Researcher: The target is a MoaD/ThiS family protein from the Asgard group, possibly one domain of it: MLIRFKSFGPLRRLLTTSELTLEMPEDATVNDVIHTIIESSGSDARQLLYDSGKFSGNFIVLVNKTDVDRLDGLNTRLSPGDQVIVLPHVQGG

The starting nanobody, numbered sequentially along its chain, is: QVQLQESGGGLVQAGGSLRLSCAASGSPFGFSSMGWYRQAPGKQREFVAISLPRAKAYAGSVKGRFTISRDNAKNTVYLQMNSLEPEDTAVYYCNVNDGGNDYWGQGTQVTVSA

Backbone model:
């Protein structure tokens, strides 16, 4: 299935492109998307996105504009055509 | 030692097609990722496409025009490039990873003329 991926802030600068199209298995989750991004970007992306083996609280992950914390977290299952967005977690301003 | 042989570059008119190939050898367990990057003069090297065991990824700029595929029996990755545009002109680099190290090809020139 095809998934759209978009990133902002430090992850966007690291990836050298703001958008990716991913071809994923039909049983893919948000976590599988994150791992695919890391494999396509190298160890710097892993160091940015993970802290001590846990996904960093410095980032928000959306599936179709809904924060995954309101869904099943990184275990949220995806559907064809879904958009996954990774945003820096910023304080209000 | 890991060895990479790239082929398929060249000069083509806009709207045309090319197919890049990269054959890799020298890893007893094969390669976990195989992919393509490109660098145009005066620009940073940018991601094009990657093939992973259960996933593929494409830069937004090549979506729908480029298709990555691999033949695991031959440890060869292919990039089918269709509907080429002058903006696709760059040196294309094969990149492979064997689970521990990245390896890069020497690059192959792709030139798309109007």
């Amino acid at each position: 299935m095809l998934i759209r991926f978009k990133s902002f802030g430090p992850l966007r600068r690291l990836l050298t492109t703001s958008e990716l199209t991913l071809e994923m298995p039909e049983d893919a989750t948000v976590n599988d998307v994150i791992h695919t991004i890391i494999e396509s970007s190298g160890s710097d992306a892993r160091q940015l996105l993970y802290d001590s083996g846990k996904f960093s609280g410095n980032f928000i992950v959306l599936v179709n504009k809904t924060d995954v914390d309101r869904l099943d977290g990184l275990n949220t299952r995806l559907s064809p055509g879904d958009q996954v967005i990774v945003l820096p977690h910023v304080q209000g301003g | 030692q890991v060895q990479l042989q790239e082929s398929g570059g060249g000069l083509v008119q806009a709207g045309g097609s090319l197919r890049l190939s990269c054959a890799a050898s020298g890893s007893p367990f094969g390669f976990s990722s195989m992919g393509w990057y490109r660098q145009a003069p005066g620009k940073q090297r940018e991601f094009v496409a990657i093939s992973l065991p259960r996933a593929k990824a494409y830069a937004g700029s090549v979506k729908g025009r480029f298709t990555i595929s691999r033949d695991n029996a031959k440890n060869t990755v292919y990039l089918q490039m269709n509907s080429l545009e002058p903006e696709d002109t760059a040196v294309y680099y094969c990149n492979v990873n064997d689970g521990g190290n990245d390896y890069w090809g020497q690059g192959t020139q792709v030139t798309v003329s109007a």

All structures and binding changes here are computed predictions, not laboratory measurements.

The first trial is Y58->V, in the binder's CDR2. Y58 makes a backbone-to-backbone hydrogen bond with target T21. What does valine do?

Modeller: Predicted affinity falls sharply, and the complex has no reliable pose. Valine can make the same backbone bond in principle, so the missing ring may be the problem. The starting sequence remains the working design.

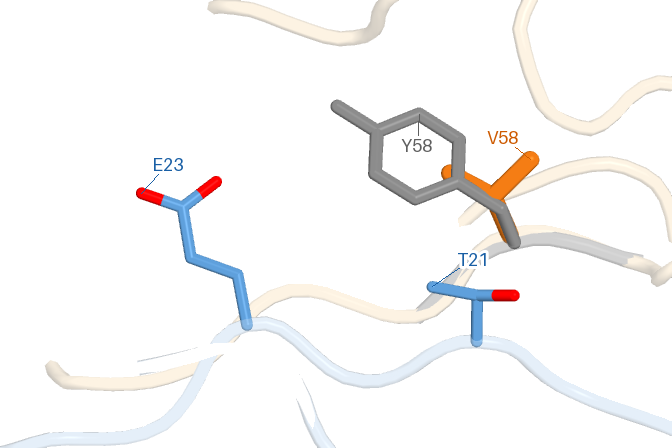
Y58->V near target T21 and E23, with the old side chain in gray, the new one in orange and target residues in blue. Each close-up shows one of several predicted models, with close polar atoms joined by dashes; the text goes by what most predictions agree on, which may be fewer bonds.

Researcher: What about A57->V, next door? The alanine only grazes target T21, L22 and T36.

Modeller: Predicted affinity is much higher, and this becomes the working design. V57 packs against L20 and L22 on a target strand, where its two extra methyl groups probably fill a hydrophobic space that alanine leaves open. That appears to outweigh some losses on the target's helix: binder Y37 and F47 let go of S40, and binder L52 leaves T36.

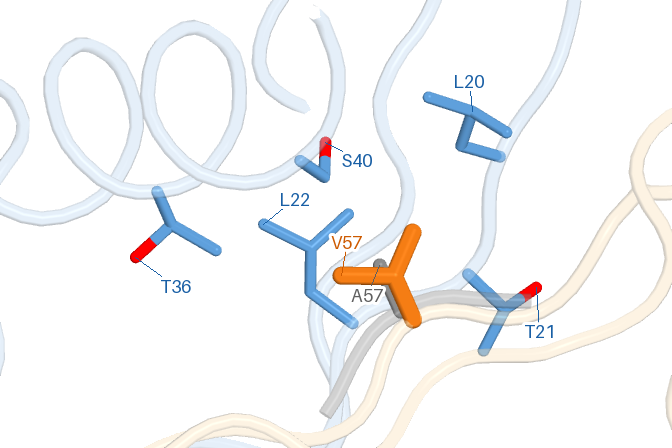
A57->V with target L20, T21, L22, T36 and S40.

Researcher: With V57 in place, how does Y58->H + A59->S fare? Y58 has its backbone bond to target T21, and A59 lightly brushes target E19 and L20.

Modeller: The pair is predicted to be tolerated, with no real gain, so it is not kept. H58 preserves the backbone bond, and S59 only skims target T17, E19 and L20. Histidine's flat aromatic ring may be an adequate substitute for tyrosine's.

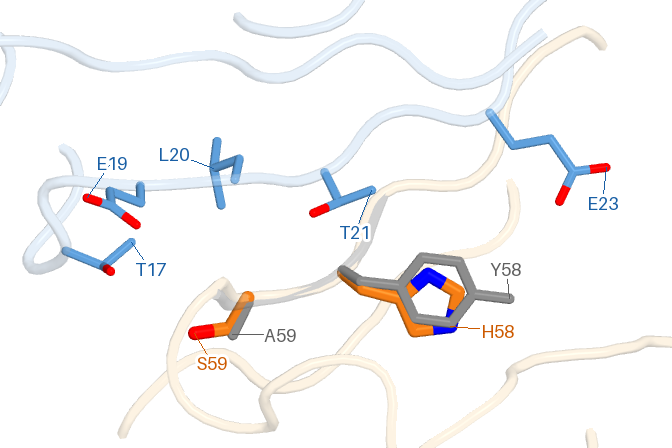
Y58->H + A59->S with target T17, E19, L20, T21 and E23.

Researcher: And V57->F, where valine packs against target L20 and L22?

Modeller: That is predicted to be severely damaging, and no dependable binding pose emerges. The space beside those leucines probably fits a small branched side chain but not a phenyl ring, which could push the paired backbones apart. V57 stays.

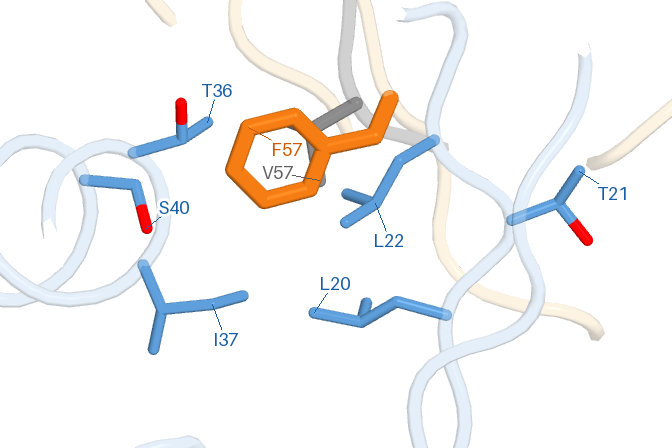
V57->F with target L20, L22, T36, I37 and S40.

Researcher: In CDR1, neither F29 nor S32 has a stable contact with the target. What comes of F29->Y + S32->Y?

Modeller: Predicted affinity is about the same, and neither mutation is carried forward. Y29 makes no lasting contact, while Y32 reaches target E39, packing against it and forming a hydrogen bond. A glutamate at the edge of an interface can bond with water instead, which may be why the new contact adds so little.

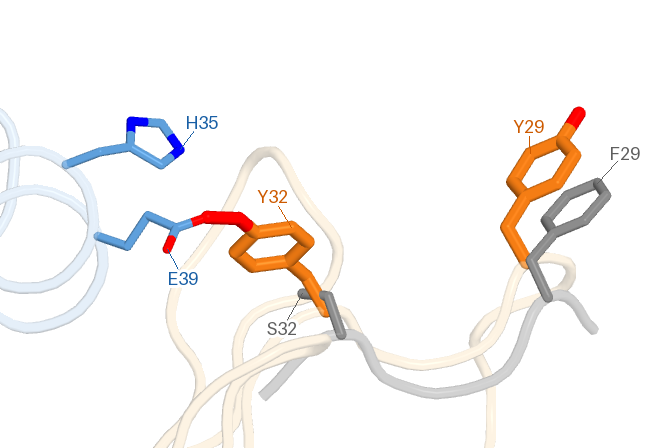
F29->Y + S32->Y with target H35 and E39.

Researcher: Take Y58->G. The tyrosine's link to target T21 runs through its backbone, so what happens without a side chain?

Modeller: Predicted affinity decreases steeply, so Y58 is retained. G58 still makes the bond to T21, which means the contacts do not explain the drop. Glycine's flexibility might loosen this segment, but the earlier valine result suggests that the ring itself contributes.

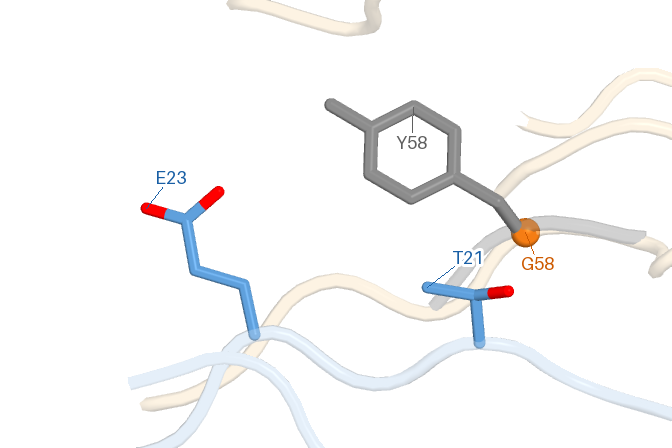
Y58->G with target T21 and E23.

Researcher: Next is A55->V + Y58->S. A55 makes only glancing contact with target E23, M24 and T36, and Y58 is bonded to the backbone of target T21.

Modeller: Predicted affinity is far lower, with no trustworthy pose, and both mutations are discarded. Valine may crowd the target at position 55, and serine removes the ring at 58. This trial cannot separate the two effects.

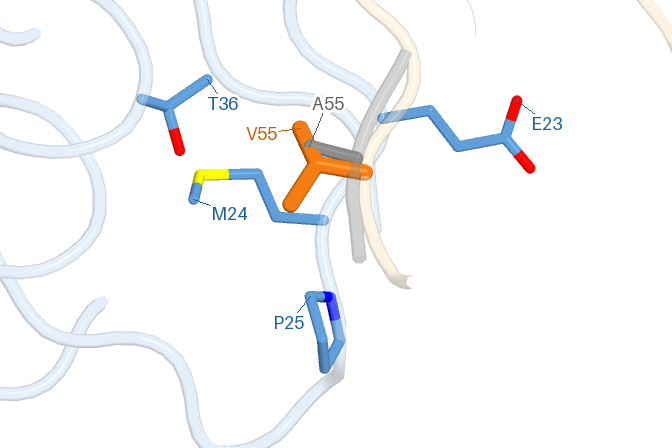
A55->V with target E23, M24, P25 and T36.

Researcher: How about L52->Y + Y58->H? In the working design, CDR2's L52 rests against target E39, and Y58 pairs with target T21.

Modeller: Predicted affinity falls, and the working design stands. Y52 spreads over T36, E39 and S40 on the target's helix, binder P53 meets E39, and binder R54 gains a salt bridge to target D32. However, H58 lacks the bond to T21 and just brushes target E23, while binder F47 and V57 lose their packing on the target's leucines.

The binder seems to shift toward the helix at the expense of the strand. Since H58 is tolerated alongside S59, the bulky Y52 is the likelier cause, though it is not isolated here.

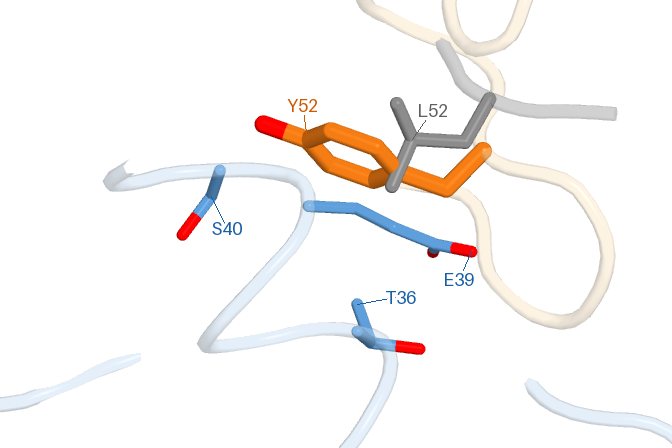
L52->Y with target T36, E39 and S40.

Researcher: What does A55->M do alone? The alanine sits just within reach of target E23, M24 and T36.

Modeller: The mutation is predicted to be highly damaging, leaving the binder without a well-defined pose. Even a flexible side chain apparently finds too little room here, which would also fit the trial containing V55. Light contact need not mean spare space, and A55 stays.

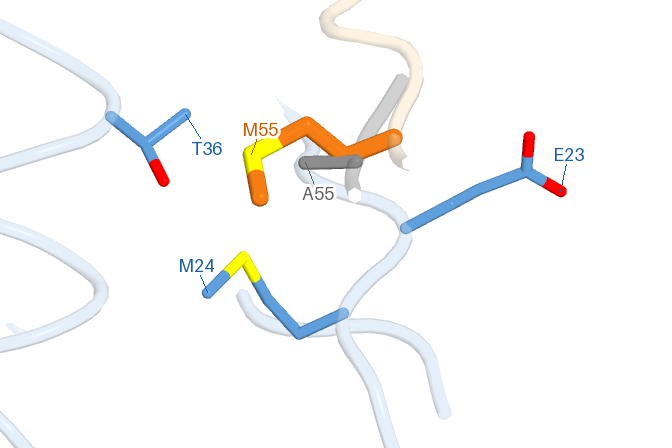
A55->M with target E23, M24 and T36.

Researcher: And L52->F, replacing the leucine that lies against target E39?

Modeller: Predicted affinity decreases greatly, so leucine is kept. F52 packs against target T36, E39 and S40, and binder A55 now packs against target M24, so the added contacts give no warning of the loss. Together with the Y52 trial, this suggests that a rigid ring sits awkwardly against the helix.

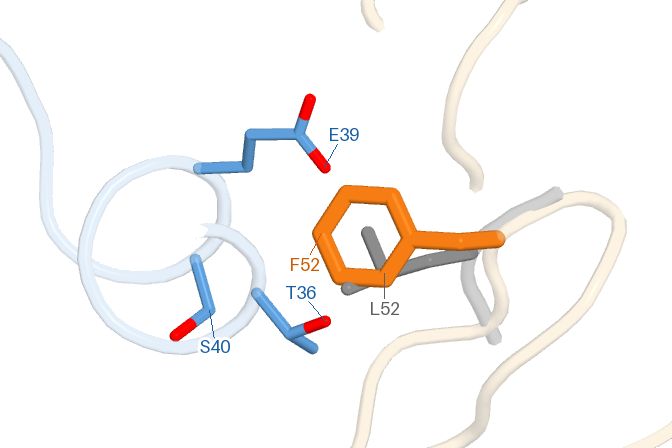
L52->F with target T36, E39 and S40.

Researcher: What about Y58->S by itself, again at the residue whose backbone pairs with target T21?

Modeller: Predicted affinity is much lower, and the mutation is dropped. S58 keeps the backbone bond, though binder R54 loses its packing against target P25. Serine alone could therefore account for the loss with A55->V + Y58->S. Valine, glycine and serine all lack a ring, which may help hold this stretch of CDR2 in its binding shape.

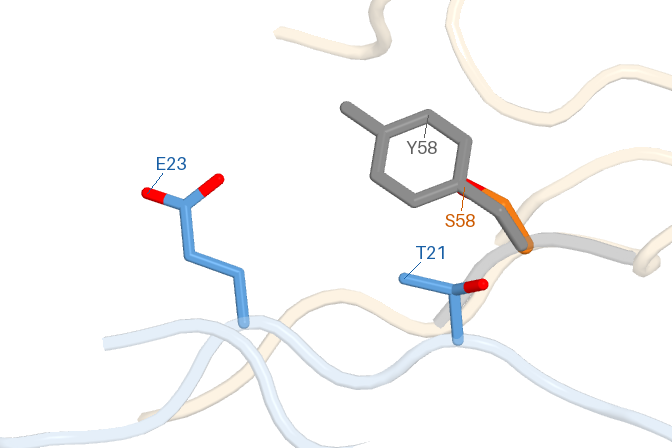
Y58->S with target T21 and E23.

Researcher: Now Y58->F + N97->K. Y58 has the bond to target T21, while N97, in CDR3, has no consistent contact with the target.

Modeller: Predicted affinity rises, and both mutations join V57 in the working design. F58 keeps an aromatic ring and the backbone bond. K97 forms a hydrogen bond to the backbone of target S40, near the end of the helix. Exposed carbonyls at a helix end suit a long, positively charged side chain, so that is a plausible source of the gain, but the two mutations arrive together.

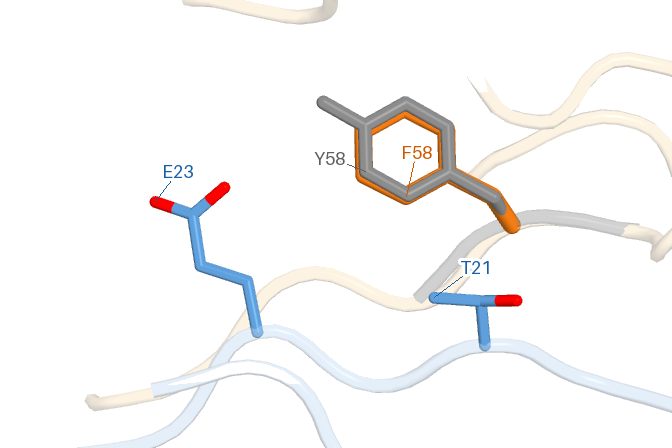
Y58->F with target T21 and E23.

Researcher: From there, what does S32->Y + K56->L give? S32 scarcely reaches target E39. K56, in CDR2, packs against target E23 and shares a backbone hydrogen bond with it.

Modeller: Predicted affinity hardly moves, and the pair is not adopted. Y32 packs against E39, again without evident benefit. L56 keeps both the backbone bond and the packing at E23, so lysine's charge seems dispensable even beside a glutamate.

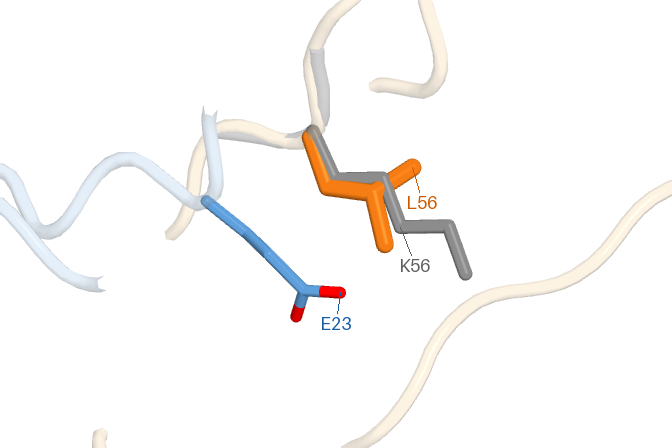
K56->L with target E23.

Researcher: What of K56->L + F58->Y? These two binder residues pair with the backbones of target E23 and T21 respectively, and K56 also leans on E23.

Modeller: The combination is predicted to be tolerated, leaving the working design as it is. Both backbone bonds and the E23 packing persist. Binder K97 loses its hydrogen bond to target S40 without a clear cost, which cautions against attributing much to that one bond.

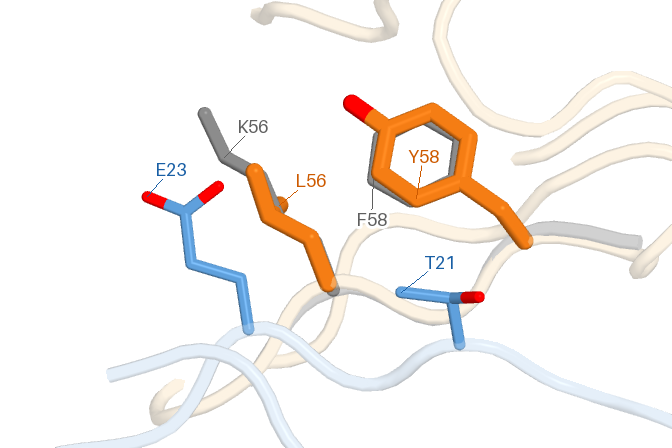
K56->L + F58->Y with target T21 and E23.

Researcher: And K56->L with nothing else, given the lysine's backbone bond and packing at target E23?

Modeller: Predicted affinity is essentially unchanged, so K56 stays. Leucine reproduces both contacts. The position probably needs its backbone and some aliphatic carbon to lay against E23, and either residue supplies those.

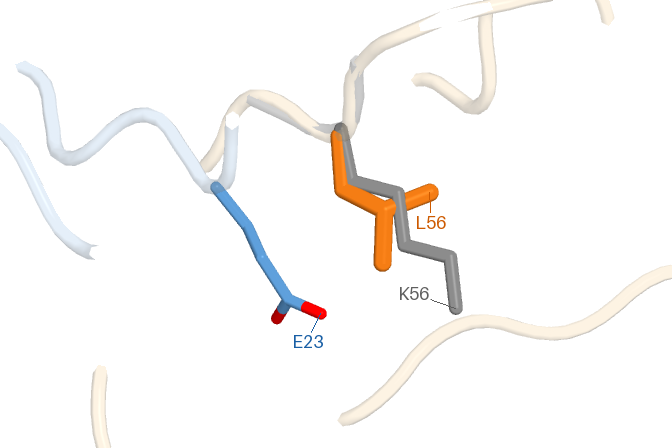
K56->L with target E23.

Researcher: How does F29->Y + F58->Y turn out? F29 has no persistent target contact, and F58 holds the backbone bond to target T21.

Modeller: Predicted affinity stays level, and neither mutation is kept. Y29 still does not engage the target, and Y58 maintains the bond. Tyrosine and phenylalanine look interchangeable at 58, which points to N97->K as the likelier source of the earlier gain, although no trial tests it alone.

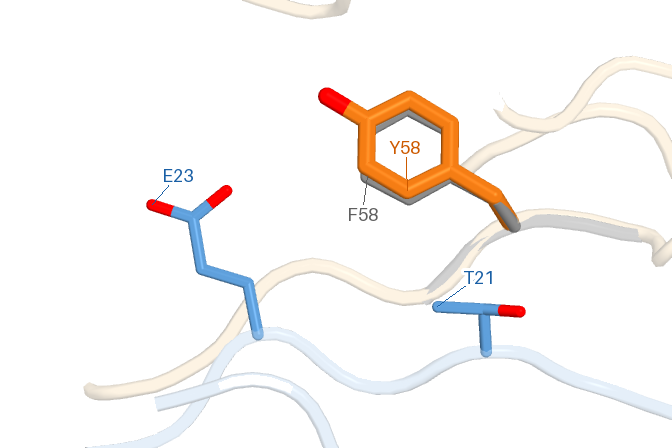
F58->Y with target T21 and E23.

Researcher: Which design is best overall?

Modeller: The one carrying A57->V + Y58->F + N97->K. Its predicted affinity is far higher than the starting nanobody's, and its interface is modelled with confidence. Its sequence is: QVQLQESGGGLVQAGGSLRLSCAASGSPFGFSSMGWYRQAPGKQREFVAISLPRAKVFAGSVKGRFTISRDNAKNTVYLQMNSLEPEDTAVYYCNVKDGGNDYWGQGTQVTVSA

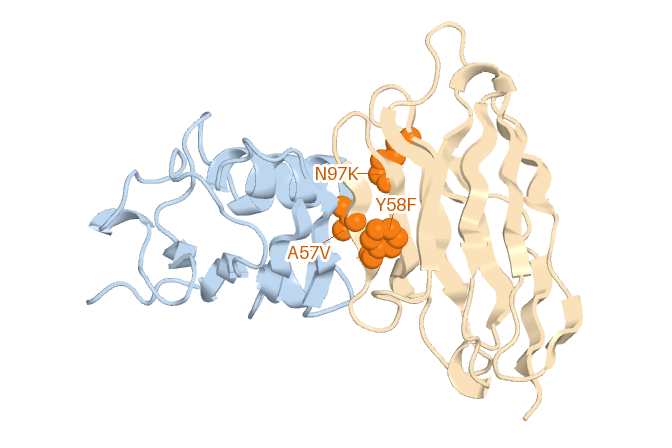
The whole final complex, with the target in pale blue, the binder in pale orange and the side chains that differ from the start as orange spheres.

Researcher: So what does this target want from a binder?

Modeller: The predictions favor backbone pairing along the target's strand, with binder positions 56, 58 and 60 bonded to target E23, T21 and E19. Around that, binder F47 packs against target L20, K63 against T21 and R54 against P25, while binder I50 and L52 cover the helix at E39 and S40.

Side-chain size appears to matter most. Position 57 favors a compact hydrophobic residue, valine, against target L20 and L22. Position 58 favors an aromatic ring, either phenylalanine or tyrosine, with histidine tolerated in one pairing. Position 56 accepts lysine or leucine, and lysine at 97, near the helix end, is probably helpful.

The predictions argue against rings at 52 and 57, against enlarging A55, and against small side chains without a ring at 58. Extra contacts with the target's helix bring no predicted gain from CDR1, and they are a poor trade when the hold on the strand is lost.